The target was the sterol-binding domain protein of Dethiobacter alkaliphilus.

Target sequence: MDVTDFLPQVMEILDEISDDLTDMNAVFQLELKNTQTETYQLKITAGKSKWAEGTPFAATCTIKISVKDFRDLMQGKMNPTVALLTGKVKIQGDRKQLQKLQSILKKHYRDVPEIF

Starting nanobody, numbered sequentially along the chain: QVQLQESGGGLVQAGGSLRLSCAASGGSYKLSRMGWFRQAPGKEREFVAASYVVFGLGYYADSVRGRFTISRDNAKNTVYLEMNSLKPEDTAVYYCAAALLPRRRPRSSKAYDFWGQGTQVTVSS

Here is the predicted structure of the unmutated complex.
Amino acid sequence: MDVTDFLPQVMEILDEISDDLTDMNAVFQLELKNTQTETYQLKITAGKSKWAEGTPFAATCTIKISVKDFRDLMQGKMNPTVALLTGKVKIQGDRKQLQKLQSILKKHYRDVPEIF
Amino acid sequence: QVQLQESGGGLVQAGGSLRLSCAASGGSYKLSRMGWFRQAPGKEREFVAASYVVFGLGYYADSVRGRFTISRDNAKNTVYLEMNSLKPEDTAVYYCAAALLPRRRPRSSKAYDFWGQGTQVTVSS
Repeated sequence: MDVTDFLPQVMEILDEISDDLTDMNAVFQLELKNTQTETYQLKITAGKSKWAEGTPFAATCTIKISVKDFRDLMQGKMNPTVALLTGKVKIQGDRKQLQKLQSILKKHYRDVPEIF
Repeated sequence: QVQLQESGGGLVQAGGSLRLSCAASGGSYKLSRMGWFRQAPGKEREFVAASYVVFGLGYYADSVRGRFTISRDNAKNTVYLEMNSLKPEDTAVYYCAAALLPRRRPRSSKAYDFWGQGTQVTVSS
């Protein structure tokens, strides 16, 4: 499992609903704890998304998780709500942006996890 | 090479239910989506439903929303289509499809790299 496989899938999901994202401006920062922390950002601006390594943009919402827990979450071995409640996932910053994104996703997709 | 094997098709009366399965095997572990298309006689292949590996998100064609449910078993690399409240117009060959990253519009058949052989679903009046 690799973050470079995950982020493009998120971008495909967002591209399908880009018309509903025109008012969203967010930088979601993913911090993956390993022997060294790997940091990635997903920037959403006016319905378009892109990802980057490191921190080229100012993060508005930061998501912290271990590489092991990230892999388990992606493979469906862990419920996202349970991961948040047990402290395996930590979210810092503007949580309202993640809540807004979740709400928009639920308009277009089924099985969107209830995180907040 | 990814190989897709469908099962579960058959004949059912209108109002009935069927469950389709599609197992993926072979080389690639990096599928972004698995889903279902269908083709009725004399019509173009049309999108039915897809499931993303990310959180198992599912999305559906309007004609099947509320009646069909896509689900995924990542341990078995298998996607399922639960079809309820079946109508004669659901009669078609159902094809499993899978896509690698990155891809274009997920409702387009051109966005999928691998295809199964198809399984016949026939809904009688």

All structures and binding outcomes described here were predicted by computation, and none came from an assay.

In the first round, mutating binder tyrosine 52 to glycine, valine 53 to arginine and valine 54 to isoleucine likely disfavored complex formation, and strongly. Within CDR2, Tyr52 had rested against target Glu12 and Ile13, Val53 had grazed Gln9 and Met74, and Val54 had nestled among Phe6, Gln9, Val10, Ile13 and Met74. The variant could not be placed reliably, so the starting design remained the current lead.

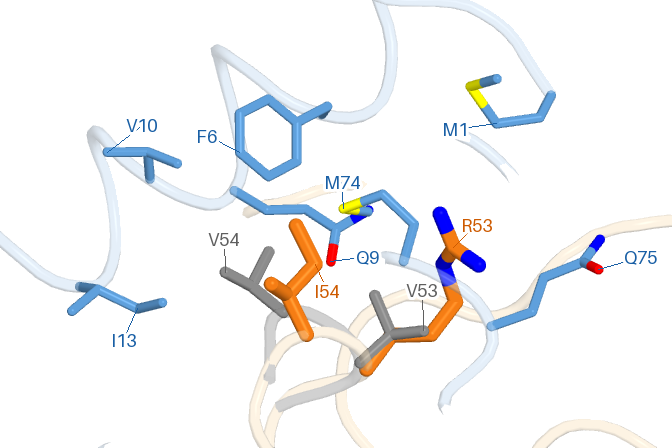
Valine 54 to isoleucine and valine 53 to arginine, laid onto the earlier pose near target Gln9 and Met74, with old side chains gray, new ones orange and target residues blue. Here and below, any dashes link polar atoms that lie close in one sampled model; the discussion ignores those that don't recur across predictions.

Binding was next modelled for leucine 31 to isoleucine, serine 32 to arginine and glycine 56 to glutamate, which hurt it severely. Binder Ser32 had lain against target Gln9, which Leu31 only brushed, and Gly56 had skirted Arg110 and Asp111. No dependable pose emerged, and the mutations' effects could not be separated.

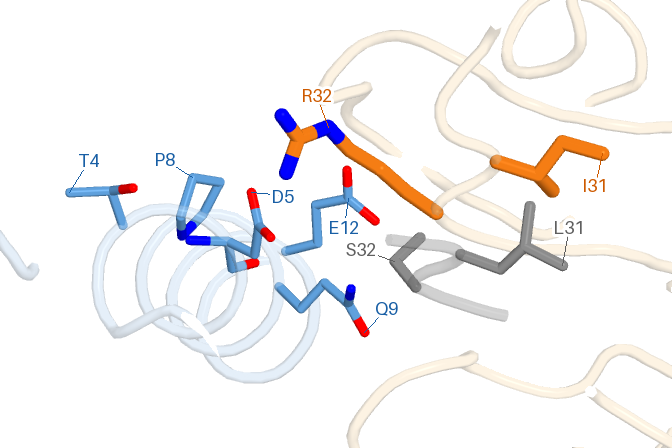
Serine 32 to arginine and leucine 31 to isoleucine near target Pro8, Gln9 and Glu12.

The valine 53 to leucine variant was predicted to be an equivalent binder. The longer side chain exchanged glancing contacts with target Gln9 and Met74 for packing on Met1 and Gln9. Closer contact brought no evident benefit, and the lead kept valine.

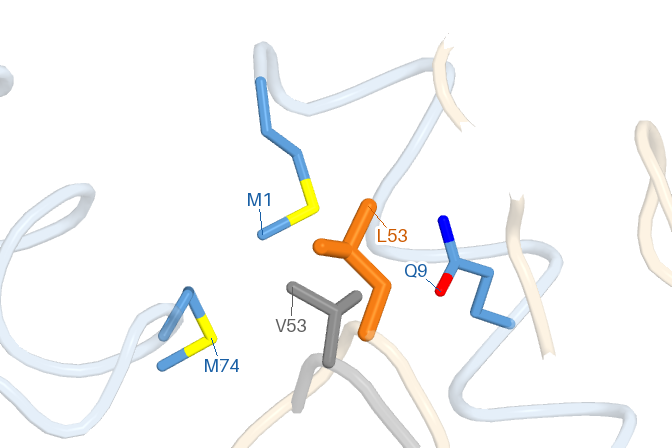
Valine 53 to leucine beside target Met1, Gln9 and Met74.

Tyrosine 52 to proline, leucine 101 to methionine and arginine 105 to serine left the modelled hold on the target far looser, with no settled pose. The two CDR3 residues had only skimmed target Glu12 and Glu16, making the lost aromatic ring at binder position 52 the likelier cause.

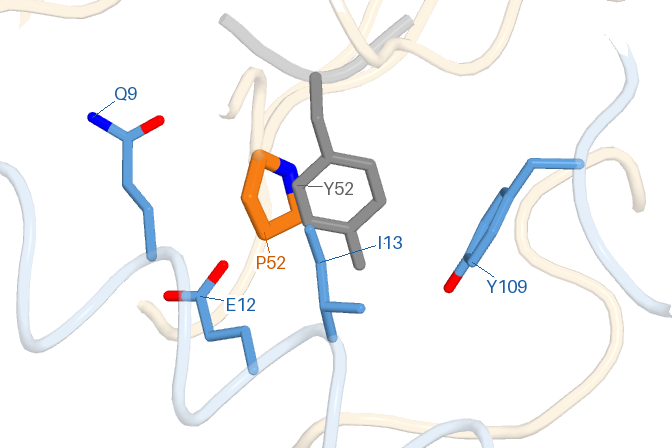
Tyrosine 52 to proline near target Glu12 and Ile13.

The mutant combining glycine 56 to serine, leucine 57 to proline and tyrosine 59 to lysine was classed by prediction as strongly affinity-reducing. Binder Leu57 had covered target Ile13, Tyr109 and Val112, while Tyr59 leaned on Tyr109. Losing this nonpolar cover, or constraining the loop with proline, may explain why no reliable complex was found.

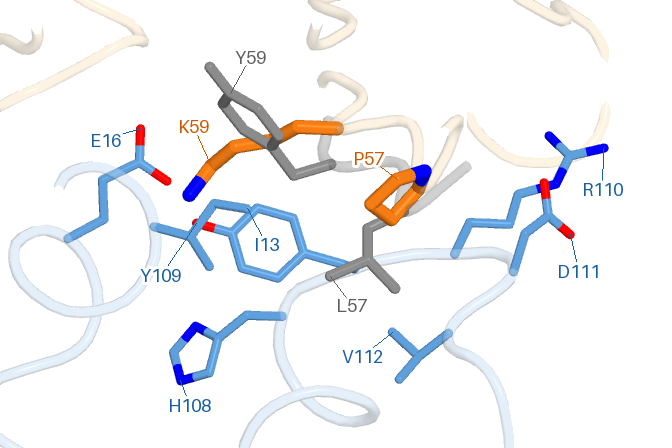
Leucine 57 to proline and tyrosine 59 to lysine near target Ile13, Tyr109 and Val112.

With tyrosine 52 to glycine, leucine 101 to lysine and serine 109 to glutamate, the binder was expected to perform far worse than the current lead. Its pose was uncertain. Binder Ser109 had made no lasting contact and Leu101 very little, again casting suspicion on position 52.

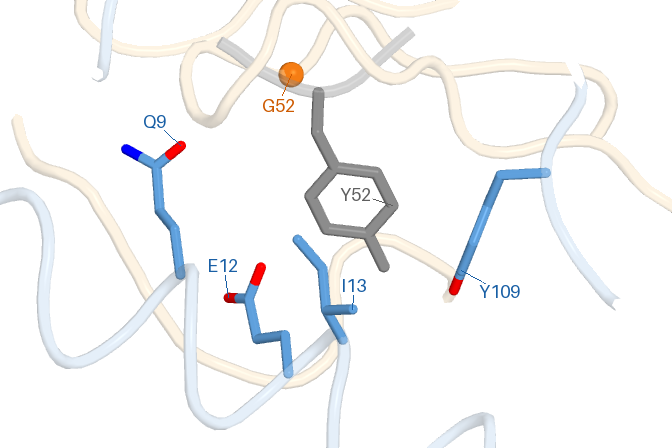
Tyrosine 52 to glycine beside target Glu12, Ile13 and Tyr109.

Serine 32 to glutamate, tyrosine 52 to alanine and valine 54 to tyrosine likely disfavored complex formation by a wide margin. No credible pose remained. Besides removing the ring at binder position 52, the set put negative charge near an acidic target helix and a bulky group in Val54's niche, any of which might have interfered.

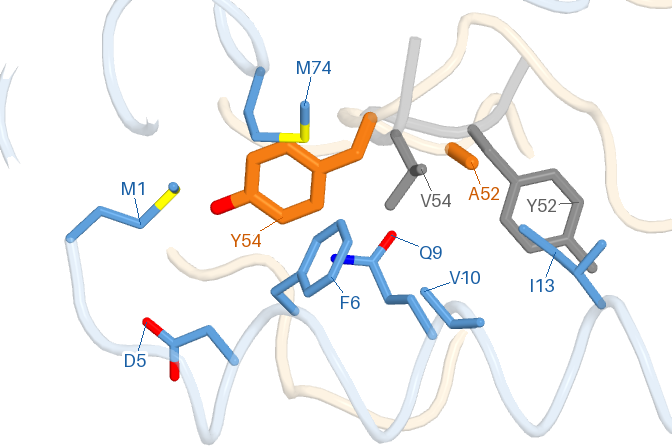
Valine 54 to tyrosine and tyrosine 52 to alanine near target Phe6, Gln9, Ile13 and Met74.

Tyrosine 52 to methionine was evaluated alone and badly hurt predicted binding, leaving the pose unresolved. Methionine is sizeable and hydrophobic, but lacks a flat ring and a hydrogen-bond donor. Nonpolar bulk alone apparently did not satisfy the target surface at Glu12 and Ile13.

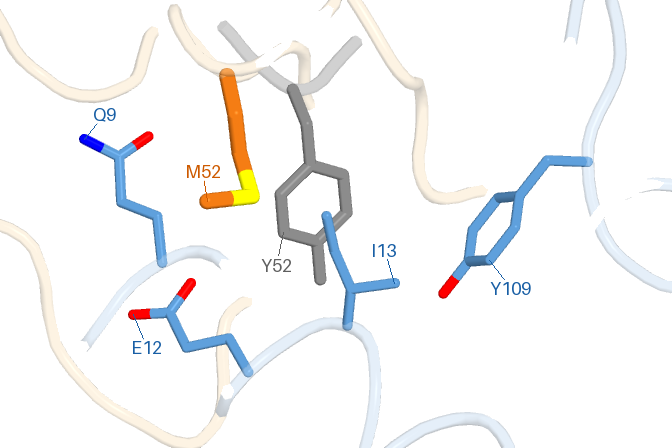
Tyrosine 52 to methionine near target Gln9, Glu12 and Ile13.

For tyrosine 52 to proline, valine 53 to threonine and leucine 57 to methionine, the computed verdict was a greatly impaired binder. Both Tyr52 and Leu57 had touched target Ile13, and the variant had no trustworthy pose. Losing the tyrosine could have sufficed, so little was learned about the other mutations.

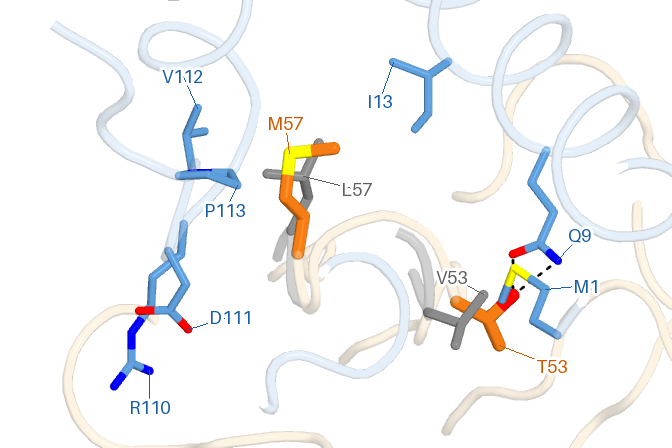
Leucine 57 to methionine and valine 53 to threonine near target Gln9, Ile13 and Val112.

Leucine 57 to tyrosine, proline 106 to methionine and arginine 107 to leucine loosened the predicted hold considerably, and no pose was assured. The set altered Leu57's hydrophobic contact and replaced Pro106, which had sat against target Glu16. Binder Arg107 had no persistent partner, although its charge may have complemented the acidic surface.

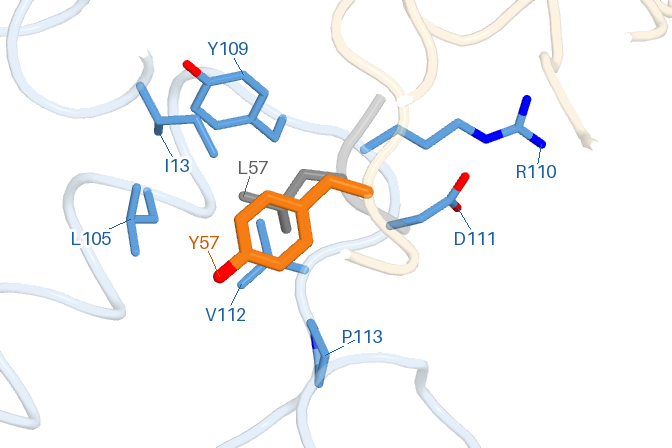
Leucine 57 to tyrosine among target Ile13, Tyr109 and Val112.

Leucine 57 to tyrosine on its own was classed as affinity-reducing in the prediction, though less drastically. It too lacked a reliable pose. The patch formed by target Ile13, Tyr109 and Val112 seemed better suited to leucine than to a longer, rigid ring with a polar tip.

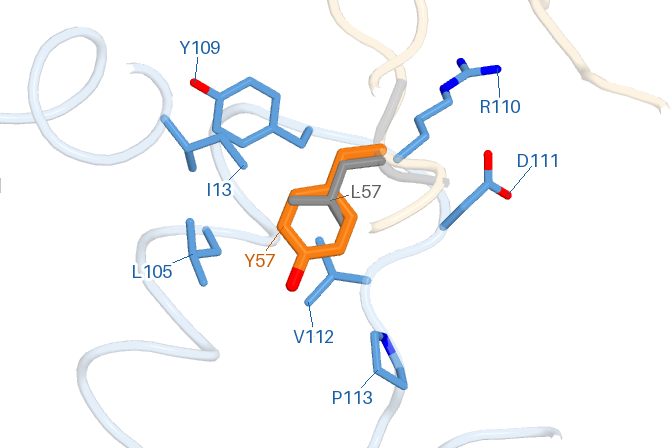
The single leucine 57 to tyrosine mutation near target Ile13, Tyr109 and Val112.

The variant with glycine 56 to glutamate, glycine 58 to isoleucine and proline 102 to tyrosine was predicted to perform far below the current lead. Binder Gly58 had shared a backbone hydrogen bond with target Arg110, and Pro102 had rested on Pro8. Glycine and proline often shape loops, so distortion was plausible, but no firm pose was available to show it.

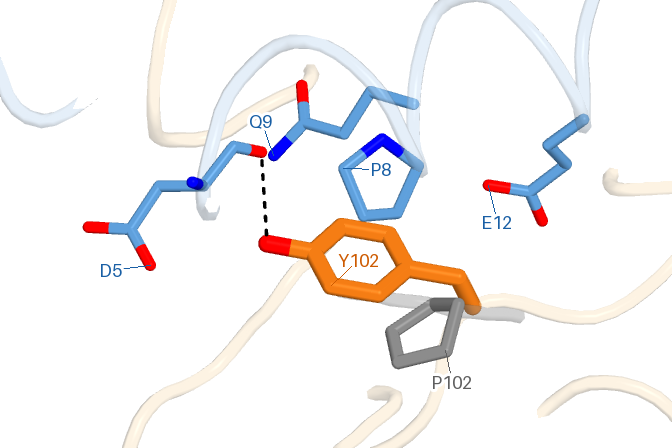
Proline 102 to tyrosine near target Pro8 and Glu12.

Tyrosine 52 to glycine, now by itself, likely disfavored complex formation heavily. With no side chain left to meet target Glu12 and Ile13, the binder could not be positioned with confidence. This mutation alone could therefore account for the earlier losses in sets containing it.

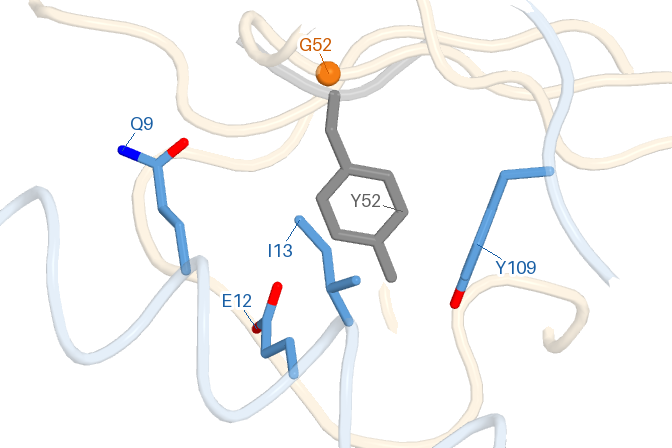
Tyrosine 52 to glycine, laid onto the earlier pose beside target Glu12 and Ile13.

Binding was computed for serine 32 to isoleucine, which helped it greatly. Like serine, isoleucine lay against target Gln9, perhaps covering more of it. Meanwhile, binder Val54 lost its packing on Phe6 and Ile13, and Leu57 its packing on Ile13, so the contacts did not explain the gain. This variant became the current lead.

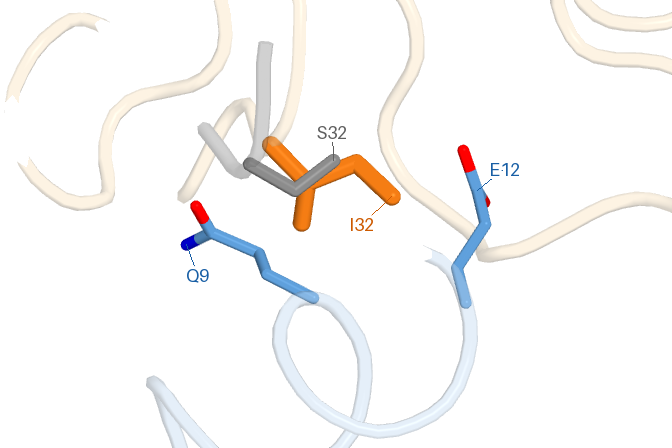
Serine 32 to isoleucine beside target Gln9 and Glu12.

Adding tyrosine 52 to tryptophan, leucine 57 to valine and tyrosine 59 to tryptophan gave a predicted verdict of a much poorer binder. In the current lead, Tyr52 hydrogen-bonded to target Glu12 and packed on Glu12, Ile13 and Tyr109. Trp52 preserved all this and reached Gln9, while Trp59 added Glu16 to its Tyr109 contact.

However, the shorter Val57 kept target Val112 but lost Tyr109. Binder Val54 and Phe55 gained contact with Phe6, while Val54 left Met74 and Phe55 gave up Leu73 and its backbone hydrogen bond to Met74. These losses may have outweighed the gains, and the set was dropped.

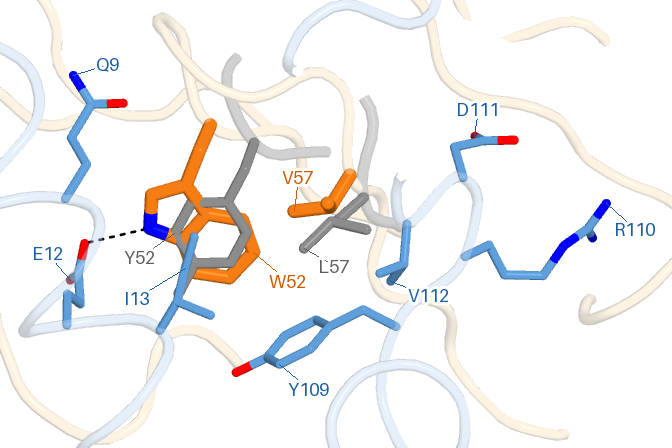
Tyrosine 52 to tryptophan and leucine 57 to valine near target Glu12, Ile13, Tyr109 and Val112.

Tyrosine 52 to tryptophan, arginine 103 to threonine and proline 106 to arginine left the modelled hold tighter than the current lead's. Trp52 retained the hydrogen bond to target Glu12 and extended its packing to Gln9 and Glu16. Thr103 kept the backbone hydrogen bond to Glu12, which did not require arginine's side chain. Where Pro106 had merely touched Glu16, Arg106 packed along Glu12, Asp15 and Glu16 and formed salt bridges with the latter two.

The pose shifted, and binder Phe55 lost target Leu73, Pro113 and the Met74 backbone bond while gaining Phe6. Charge pairing was a plausible source of the improvement, although no mutation was isolated. All three were carried forward.

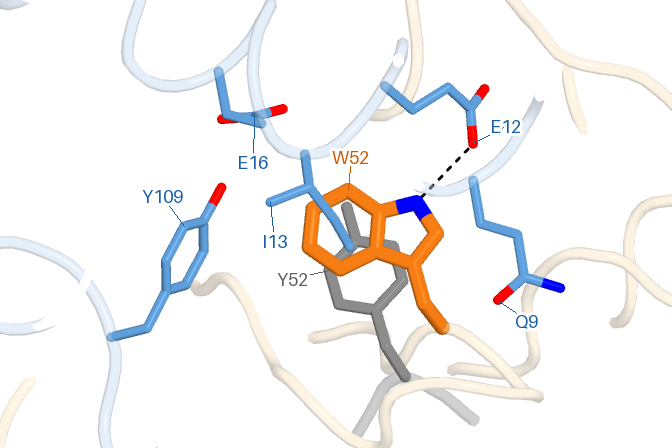
Tyrosine 52 to tryptophan over target Gln9, Glu12, Ile13, Glu16 and Tyr109.

The mutant adding serine 28 to threonine, isoleucine 32 to asparagine and phenylalanine 55 to tyrosine was classed as affinity-enhancing in the model. Binder position 28 made no stable contact before or after. Asn32 gave up isoleucine's contact with target Pro8, stayed on Gln9 and added a hydrogen bond to Glu12.

Binder Phe55 had lain among target Phe6, Gln9, Val10, Ile13 and Met74. Tyr55 instead packed on Leu73, Gly76 and Pro113, hydrogen-bonded to the Leu73 backbone and restored the backbone bond with Met74, while Val54 regained Ile13. The added polar anchoring may have helped, but credit could not be divided. All three mutations were kept.

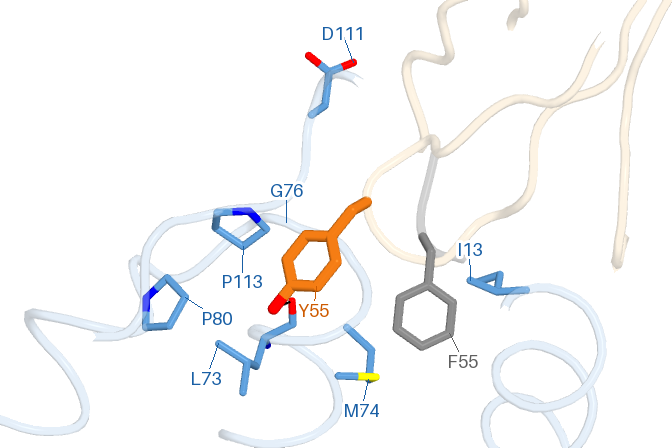
Phenylalanine 55 to tyrosine near target Leu73, Met74, Gly76 and Pro113.

This design was the best overall, predicted to bind far better than the start through a confidently modelled interface. It differed from the start at Thr28, Asn32, Trp52, Tyr55, Thr103 and Arg106.

Final sequence: QVQLQESGGGLVQAGGSLRLSCAASGGTYKLNRMGWFRQAPGKEREFVAASWVVYGLGYYADSVRGRFTISRDNAKNTVYLEMNSLKPEDTAVYYCAAALLPTRRRRSSKAYDFWGQGTQVTVSS

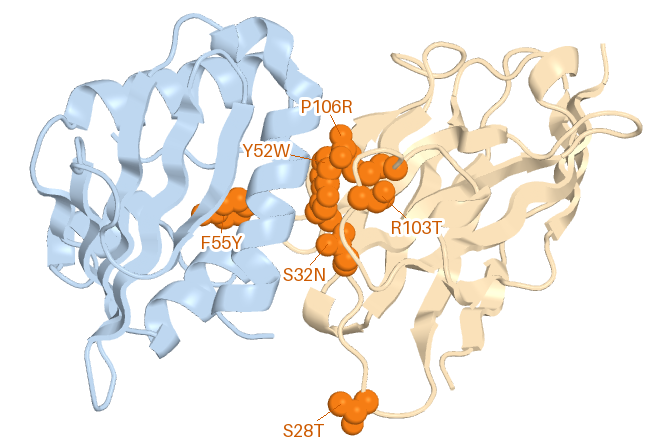
The final complex, with the target pale blue, the binder pale orange and side chains differing from the start shown as orange spheres.

Overall, the predictions favored a binder that matched the target's acidic helix with positive charges and hydrogen-bond donors. Binder Lys30 paired with target Asp5, Arg33 with Glu12, and Arg104, Arg106 and Arg107 with the Asp15 and Glu16 patch. Beside target Gln9, binder position 32 did well with isoleucine or, in the final combination, asparagine.

On the neighboring hydrophobic surface, they favored an aromatic donor, tyrosine or tryptophan, at binder position 52 over target Glu12 and Ile13. The best design also placed compact Val54 against Ile13 and Met74, Tyr55 against Leu73 and Pro113, and Leu57 against Ile13 and Tyr109. The predictions argued most clearly against removing the ring at binder position 52 or putting tyrosine at 57. Charged residues at 32 and replacements of Val54, Gly56 or Gly58 also warranted caution, although they appeared only in combinations.